Target: type II toxin-antitoxin system death-on-curing family toxin from Enterococcus.

Target sequence: MVEEYNYIDIEHAIKTHDMLLEKTGGLSGIKEKGLLDSSLYHIQNDVYYPTFEEKITHLMFSIAKNHAFMDGNKRTSISLGAYFLLINGYPSWIVSKFIIDMEDLILLLVEDILSKEQFGEFLALIISENPIPDKLQLLLINSLAELQKREKERN

Starting binder sequence: MSTRDLSREERIELARELLREKAREAGLPLFFDPDTGEFYFDFEELTEEQRHDAAEIYGVAYVVML

Structure prediction before any mutation:
Amino acid sequence: MVEEYNYIDIEHAIKTHDMLLEKTGGLSGIKEKGLLDSSLYHIQNDVYYPTFEEKITHLMFSIAKNHAFMDGNKRTSISLGAYFLLINGYPSWIVSKFIIDMEDLILLLVEDILSKEQFGEFLALIISENPIPDKLQLLLINSLAELQKREKERN
Amino acid sequence: MSTRDLSREERIELARELLREKAREAGLPLFFDPDTGEFYFDFEELTEEQRHDAAEIYGVAYVVML
């Protein structure tokens, strides 16, 4: 028996990106539509992505890292993650907190400071409202320190 | 947009204001939960197309402010 989730189609994914860029600026449009289509399609495969957590982790990872869009891939990744949560019944107060918490986590992922697996562990805790274990708290502290170091050196 | 000088709470409040604006523009009813302090869409009362529109607007409003 397969869990039935609601999925984002490619037209709504592109619309989300375009709405973000309309407000924030940057080059709108798709650089590699096939990569976006692949990301949206592959998460529907329960053999590879059996849980909702694995599906949303892969969705966000692939959008942020594959550069399917000209600009705004990190922000689009967070927006599509939030979208996916909302159409699958997550309450707004969880989703708003998720968006805020993802601000740093998506950067840590894109900077390769966190692995995809580590990013997914934090994501799962956030959407389930579970406390972060001490080991992951230390990882997060050290990862944020590394991110801050890189941002200071980027002058 | 430059939100660097704003606290996290100030950015959240701007996101809530943008959410209200976008919901109004789209003609989607937006509700307020005093227990959580959050605005929300009643997804069960929306059509399928409205659910996608609402989900798009919600995420965009918050992400633009971050």
């Amino acid at each position: 028996m397969v869990e039935e989730y609601n999925y984002i189609d490619i037209e709504h994914a592109i619309k989300t990106h375009d709405m973000l860029l309309e407000k924030t600026g940057g080059l709108s449009g798709i650089k590699e539509k096939g990569l976006l289509d692949s990301s949206l399609y592959h998460i529907q495969n329960d053999v590879y992505y059996p849980t909702f957590e694995e599906k949303i982790t892969h969705l966000m990872f692939s959008i942020a890292k594959n550069h399917a869009f000209m600009d705004g891939n990190k922000r689009t990744s967070i927006s599509l993650g939030a979208y996916f949560l909302l159409i699958n019944g997550y309450p707004s107060w969880i989703v708003s907190k998720f968006i805020i918490d993802m601000e740093d986590l998506i950067l840590l992922l894109v900077e390769d400071i966190l692995s995809k697996e580590q990013f997914g562990e934090f994501l799962a805790l956030i959407i389930s409202e579970n406390p972060i274990p001490d080991k992951l708290q230390l990882l997060l502290i050290n990862s944020l320190a590394e991110l801050q170091k890189r941002e200071k050196e980027r002058n | 947009m430059s939100t660097r000088d704003l606290s996290r709470e100030e950015r959240i409040e701007l996101a809530r204001e943008l959410l209200r604006e976008k919901a109004r523009e789209a003609g989607l009813p937006l509700f307020f939960d005093p227990d959580t302090g959050e605005f929300y869409f009643d997804f069960e009362e929306l059509t399928e197309e409205q659910r996608h529109d609402a989900a798009e607007i919600y995420g965009v409003a918050y992400v633009v402010m971050l």

All structures and outcomes described here were predicted computationally, and none was verified by experiment.

## Trial 1: T36F/H52L

In the starting design, the initial baseline, binder loop residue T36 grazed target W93, while H52 in helix 2 packed against target H12 and Y83 and hydrogen-bonded to the latter. The predicted effect of T36F/H52L was strongly negative. F36 rested on W93, and L52 kept both packing partners without the hydrogen bond. This trial alone could not separate the two mutations.

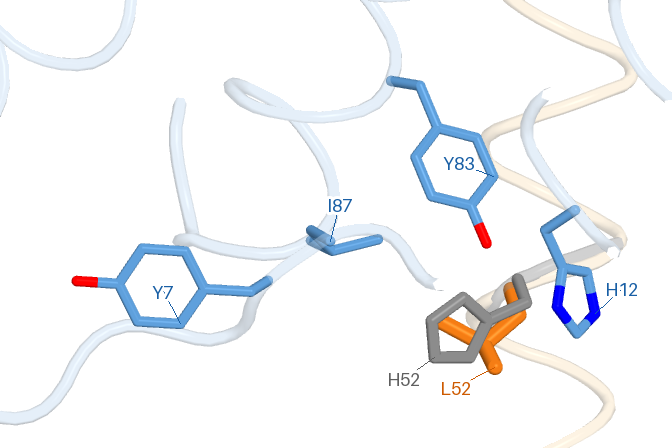
H52L near target H12, Y83 and I87, with the old side chain gray, the new one orange and target residues blue. These views use one predicted model apiece and draw its polar contacts as dashes; the text follows the consensus of the predictions, so the two can differ.

## Trial 2: V63E

Binder V63, in helix 2, packed against target L20, R75, I78 and S79. Substituting glutamate had a large negative predicted effect. E63 formed a salt bridge and a backbone hydrogen bond with R75, but binder V64 lost its packing on target K23 and T24. Placing a charge beside L20 and I78 probably cost more than the salt bridge returned.

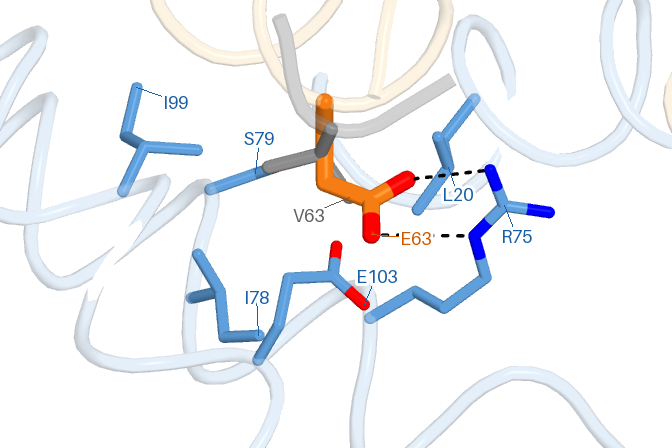
V63E with target L20, R75, I78 and S79.

## Trial 3: H52K

Lysine replaced the binder histidine that contacted target H12 and Y83. The predicted effect was negligible, and the baseline stood. K52 packed only on H12. Binder helix 1 gained contacts with target M19 and K23, possibly offsetting the loss of both salt bridges to target K15.

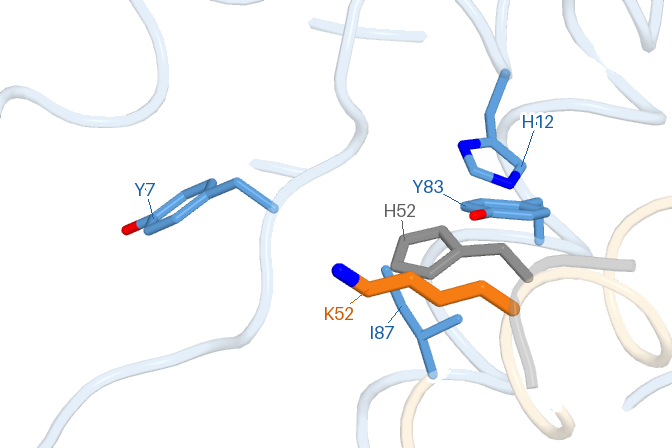
H52K with target H12, Y83 and I87.

## Trial 4: H52L

Binder H52, which lay against target H12 and Y83, was changed to leucine alone. The predicted effect was sharply negative, so this mutation could have accounted for trial 1. L52 packed on target I87 instead. Since lysine had also lacked the Y83 hydrogen bond, the position seemed to need a polar side chain more than that particular bond.

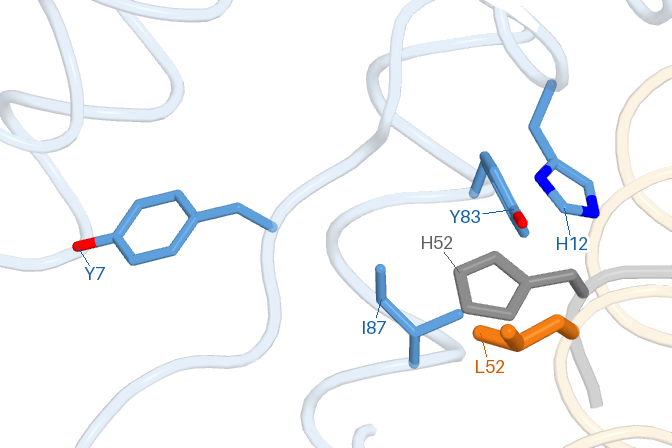
H52L with target H12, Y83 and I87.

## Trial 5: S2N/E56N

Binder loop residue S2 had no steady target contact. E56, in helix 2, packed on target K15, M19 and Y83 and formed a salt bridge with K15. The pair had a positive predicted effect and became the baseline. N56 hydrogen-bonded to target T16 and the H12 backbone while still packing on M19 and Y83. N2 brushed target T24, and binder T3 packed against it. The new hydrogen bonds may have helped, but neither mutation was isolated.

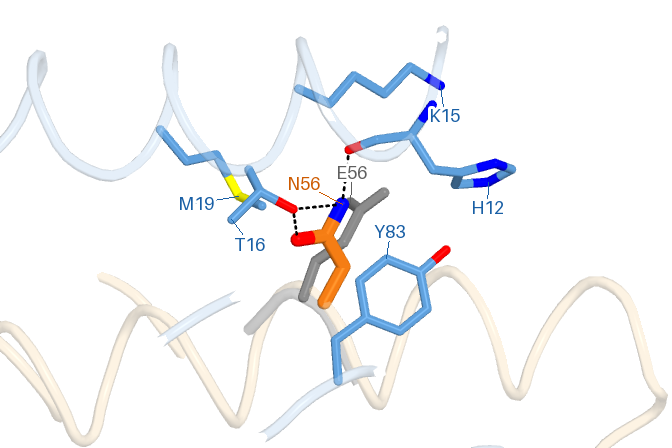
E56N with target H12, K15, T16, M19 and Y83.

## Trial 6: A55V/V63I

In binder helix 2, A55 sat against target Y83 and L86, and V63 against target L20, R75, I78 and S79. Enlarging both had a strongly negative predicted effect. The binder could no longer be placed reliably, suggesting that at least one site lacked room for more bulk.

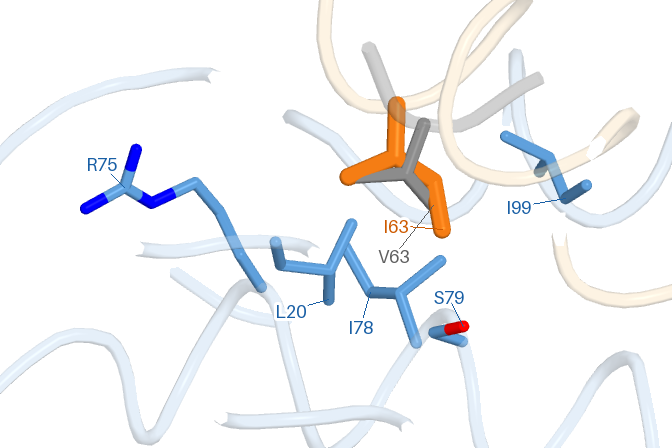
V63I with target L20, R75, I78 and S79.

## Trial 7: L18H

Binder L18, in helix 1, packed against target K23. With histidine there, the predicted effect was negative. H18 kept the contact, but binder N56 lost its hydrogen bond to the target H12 backbone. Leucine may have better suited the aliphatic stretch of K23.

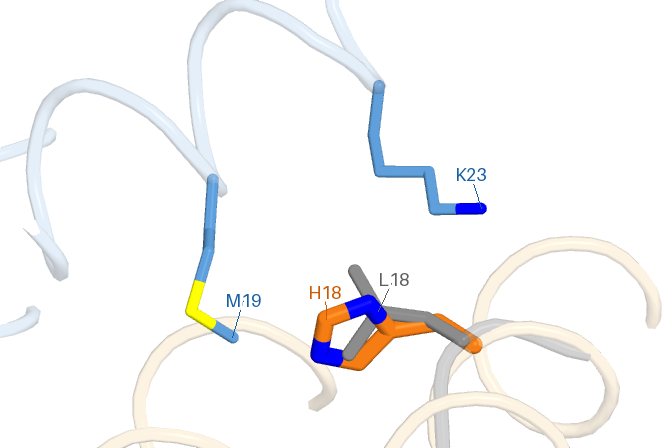
L18H with target M19 and K23.

## Trial 8: D53E/G59Y

In binder helix 2, D53 hydrogen-bonded to target H12, and G59 lightly touched target S79, A82 and I99. The predicted effect of D53E/G59Y was severely negative, leaving no credible binding pose. A tyrosine ring probably could not fit where glycine had faced the target so closely, although D53E may have contributed.

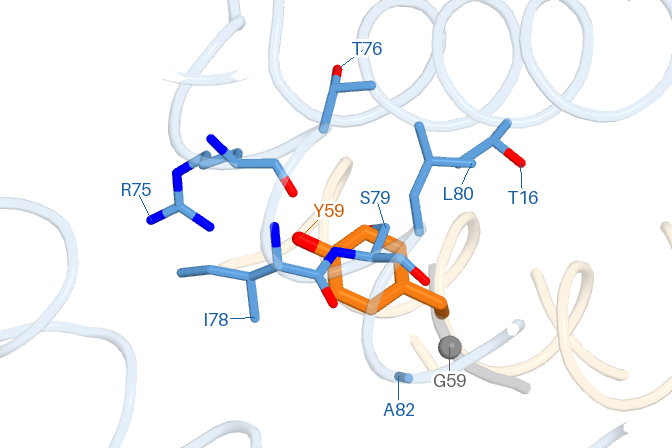
G59Y laid onto the earlier design's pose, with target T16, I78, S79 and A82.

## Trial 9: G59A

A methyl group was added to binder G59, which made only slight contact with target S79, A82 and I99. The predicted effect was positive, and G59A joined the baseline. A59 packed on target S79, A82 and Y83, and binder V63 gained contact with I99. Alanine likely filled a small gap, and its greater helix propensity may also have steadied helix 2.

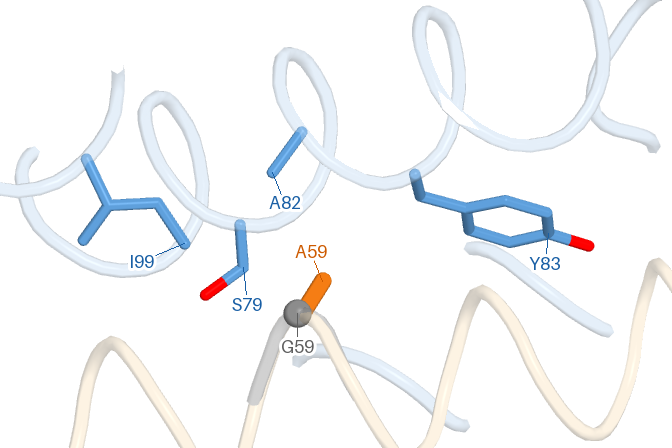
G59A with target S79, A82, Y83 and I99.

## Trial 10: K22G/N56R

Binder K22, in helix 1, packed on target M19 and formed a salt bridge with target E22. Binder N56 hydrogen-bonded to target H12 and T16 and packed on T16, M19 and Y83. Together the mutations had a neutral predicted effect and were not kept. G22 made no steady contact. R56 lost both hydrogen bonds and approached the like-charged target K15, but preserved the packing, which may have sufficed.

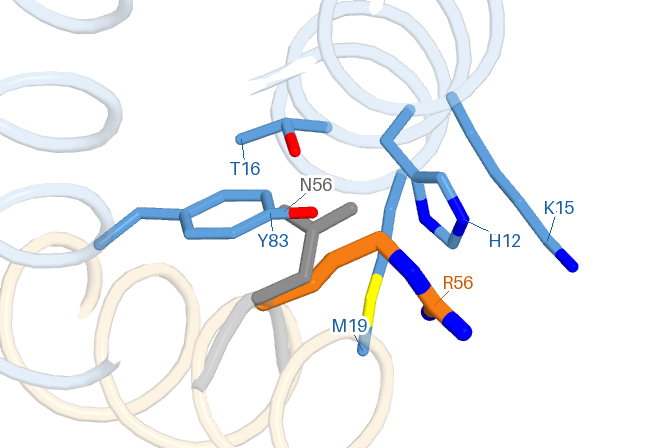
N56R with target H12, K15, T16, M19 and Y83.

## Trial 11: V64I

Binder V64, late in helix 2, only skimmed target L20, K23 and T24. Isoleucine made little predicted difference and was not adopted. I64 packed on K23, but this contact was probably too peripheral to matter.

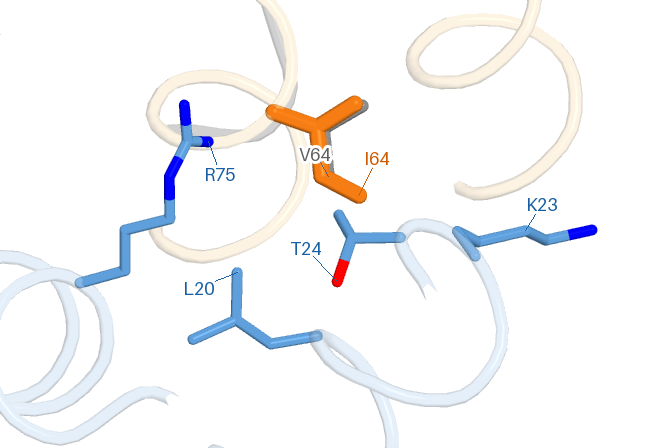
V64I with target L20, K23 and T24.

## Trial 12: A59E

Glutamate replaced binder A59, which nestled against target S79, A82 and Y83. A large negative effect was predicted, and no dependable pose emerged. As with tyrosine, the side chain was probably too big, and here it would also have buried a charge.

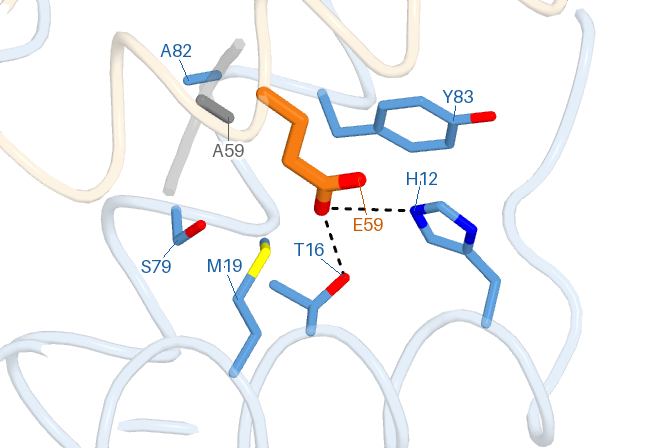
A59E with target S79, A82 and Y83.

## Trial 13: E17M/F43Y

Binder E17, in helix 1, formed a salt bridge with target K23, and binder loop residue F43 packed on target L86. The predicted effect of E17M/F43Y was negative. Y43 still met L86, but M17 had no steady contact, and binder L18 and E21 also let go of K23. That loss was a plausible cause, though the added hydroxyl could not be excluded.

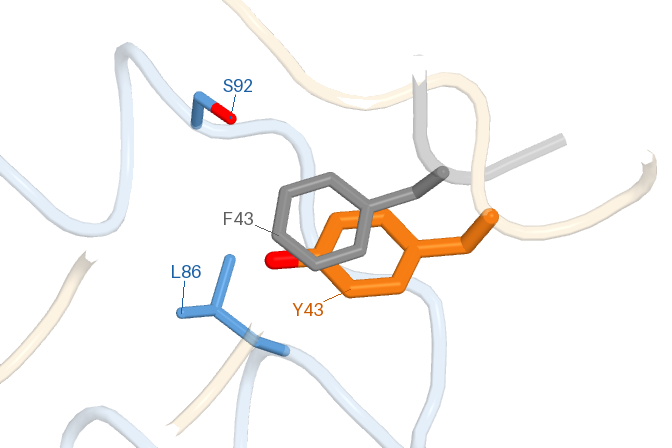
F43Y with target L86 and S92.

## Trial 14: E21D/L66A

Binder E21, in helix 1, formed a salt bridge with target K23 near the like-charged target E22. The binder's C-terminal L66 packed on target I99, I100 and E103. Shortening both gave a negative predicted effect. D21 lost steady contact, and A66 only grazed I99 and E103. Either the missing salt bridge or the reduced hydrophobic packing could have been responsible.

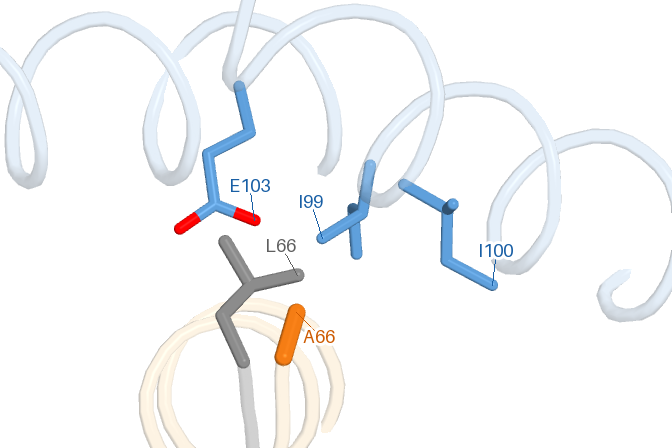
L66A with target I99, I100 and E103.

## Trial 15: D53N/I57W

In binder helix 2, D53 hydrogen-bonded to target H12, and I57 packed on target M19. For D53N/I57W, the predicted effect was negative. N53 retained only a glancing contact with H12. W57 stayed on M19, but binder L18 and E21 lost target K23, perhaps because the bulky ring displaced helix 1. Neither mutation was tested alone.

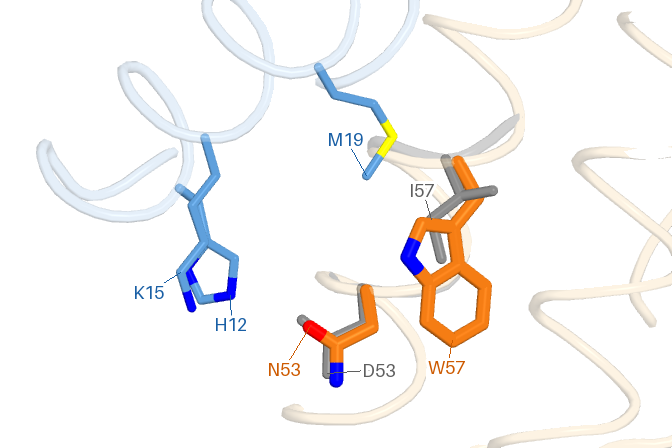
D53N/I57W with target H12, K15 and M19.

## Trial 16: N56R

Arginine alone replaced binder N56, which hydrogen-bonded to target T16 and the H12 backbone and packed on T16, M19 and Y83. No appreciable effect was predicted, and asparagine was retained. R56 hydrogen-bonded to H12 and packed on target K15, T16, M19 and Y83. The site apparently accepted different polar side chains that maintained this packing.

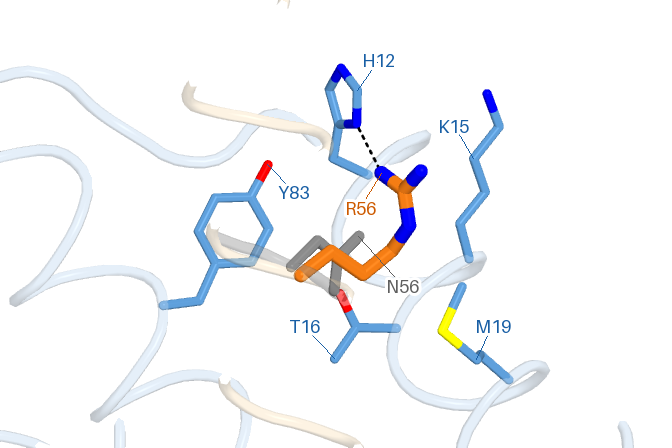
N56R with target H12, K15, T16, M19 and Y83.

## Trial 17: Y62H

Binder Y62, in helix 2, packed on target S96. The predicted effect of histidine was essentially nil, leaving the baseline unchanged. H62 packed on target I99 instead, seemingly trading one modest contact for another.

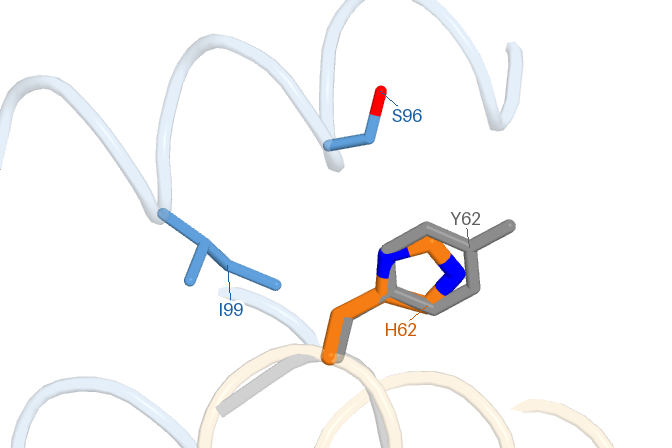
Y62H with target S96 and I99.

## Final design and target preferences

The best design was S2N/E56N/G59A, from trial 9. Its predicted improvement over the start was large, and its interface was modelled with confidence.

Final binder sequence: MNTRDLSREERIELARELLREKAREAGLPLFFDPDTGEFYFDFEELTEEQRHDAANIYAVAYVVML

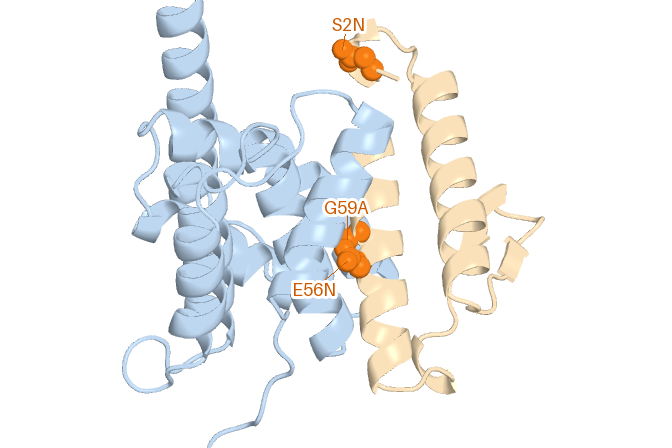
The final complex, with the target pale blue, the binder pale orange and side chains that differ from the start as orange spheres.

The predictions favored an interface carried by binder helix 2, with small side chains at its center. Alanine suited position 59, against target S79, A82 and Y83, while A55 on target Y83 and L86 and V63 beside target L20 and I78 were best left compact and nonpolar. Polar residues were favored near target H12 and T16: histidine or lysine at binder position 52, and asparagine or arginine at 56.

At the margins, the favored design kept binder E17, L18 and E21 around target K23, D53 on H12, F43 and Y58 on L86, and L66 on I99 and I100, although only L18 was tested individually. Binder positions 62 and 64 tolerated modest changes. The predictions argued against leucine at 52, histidine at 18, glutamate at 63, large or charged residues at 59, and enlarging 55 and 63 together.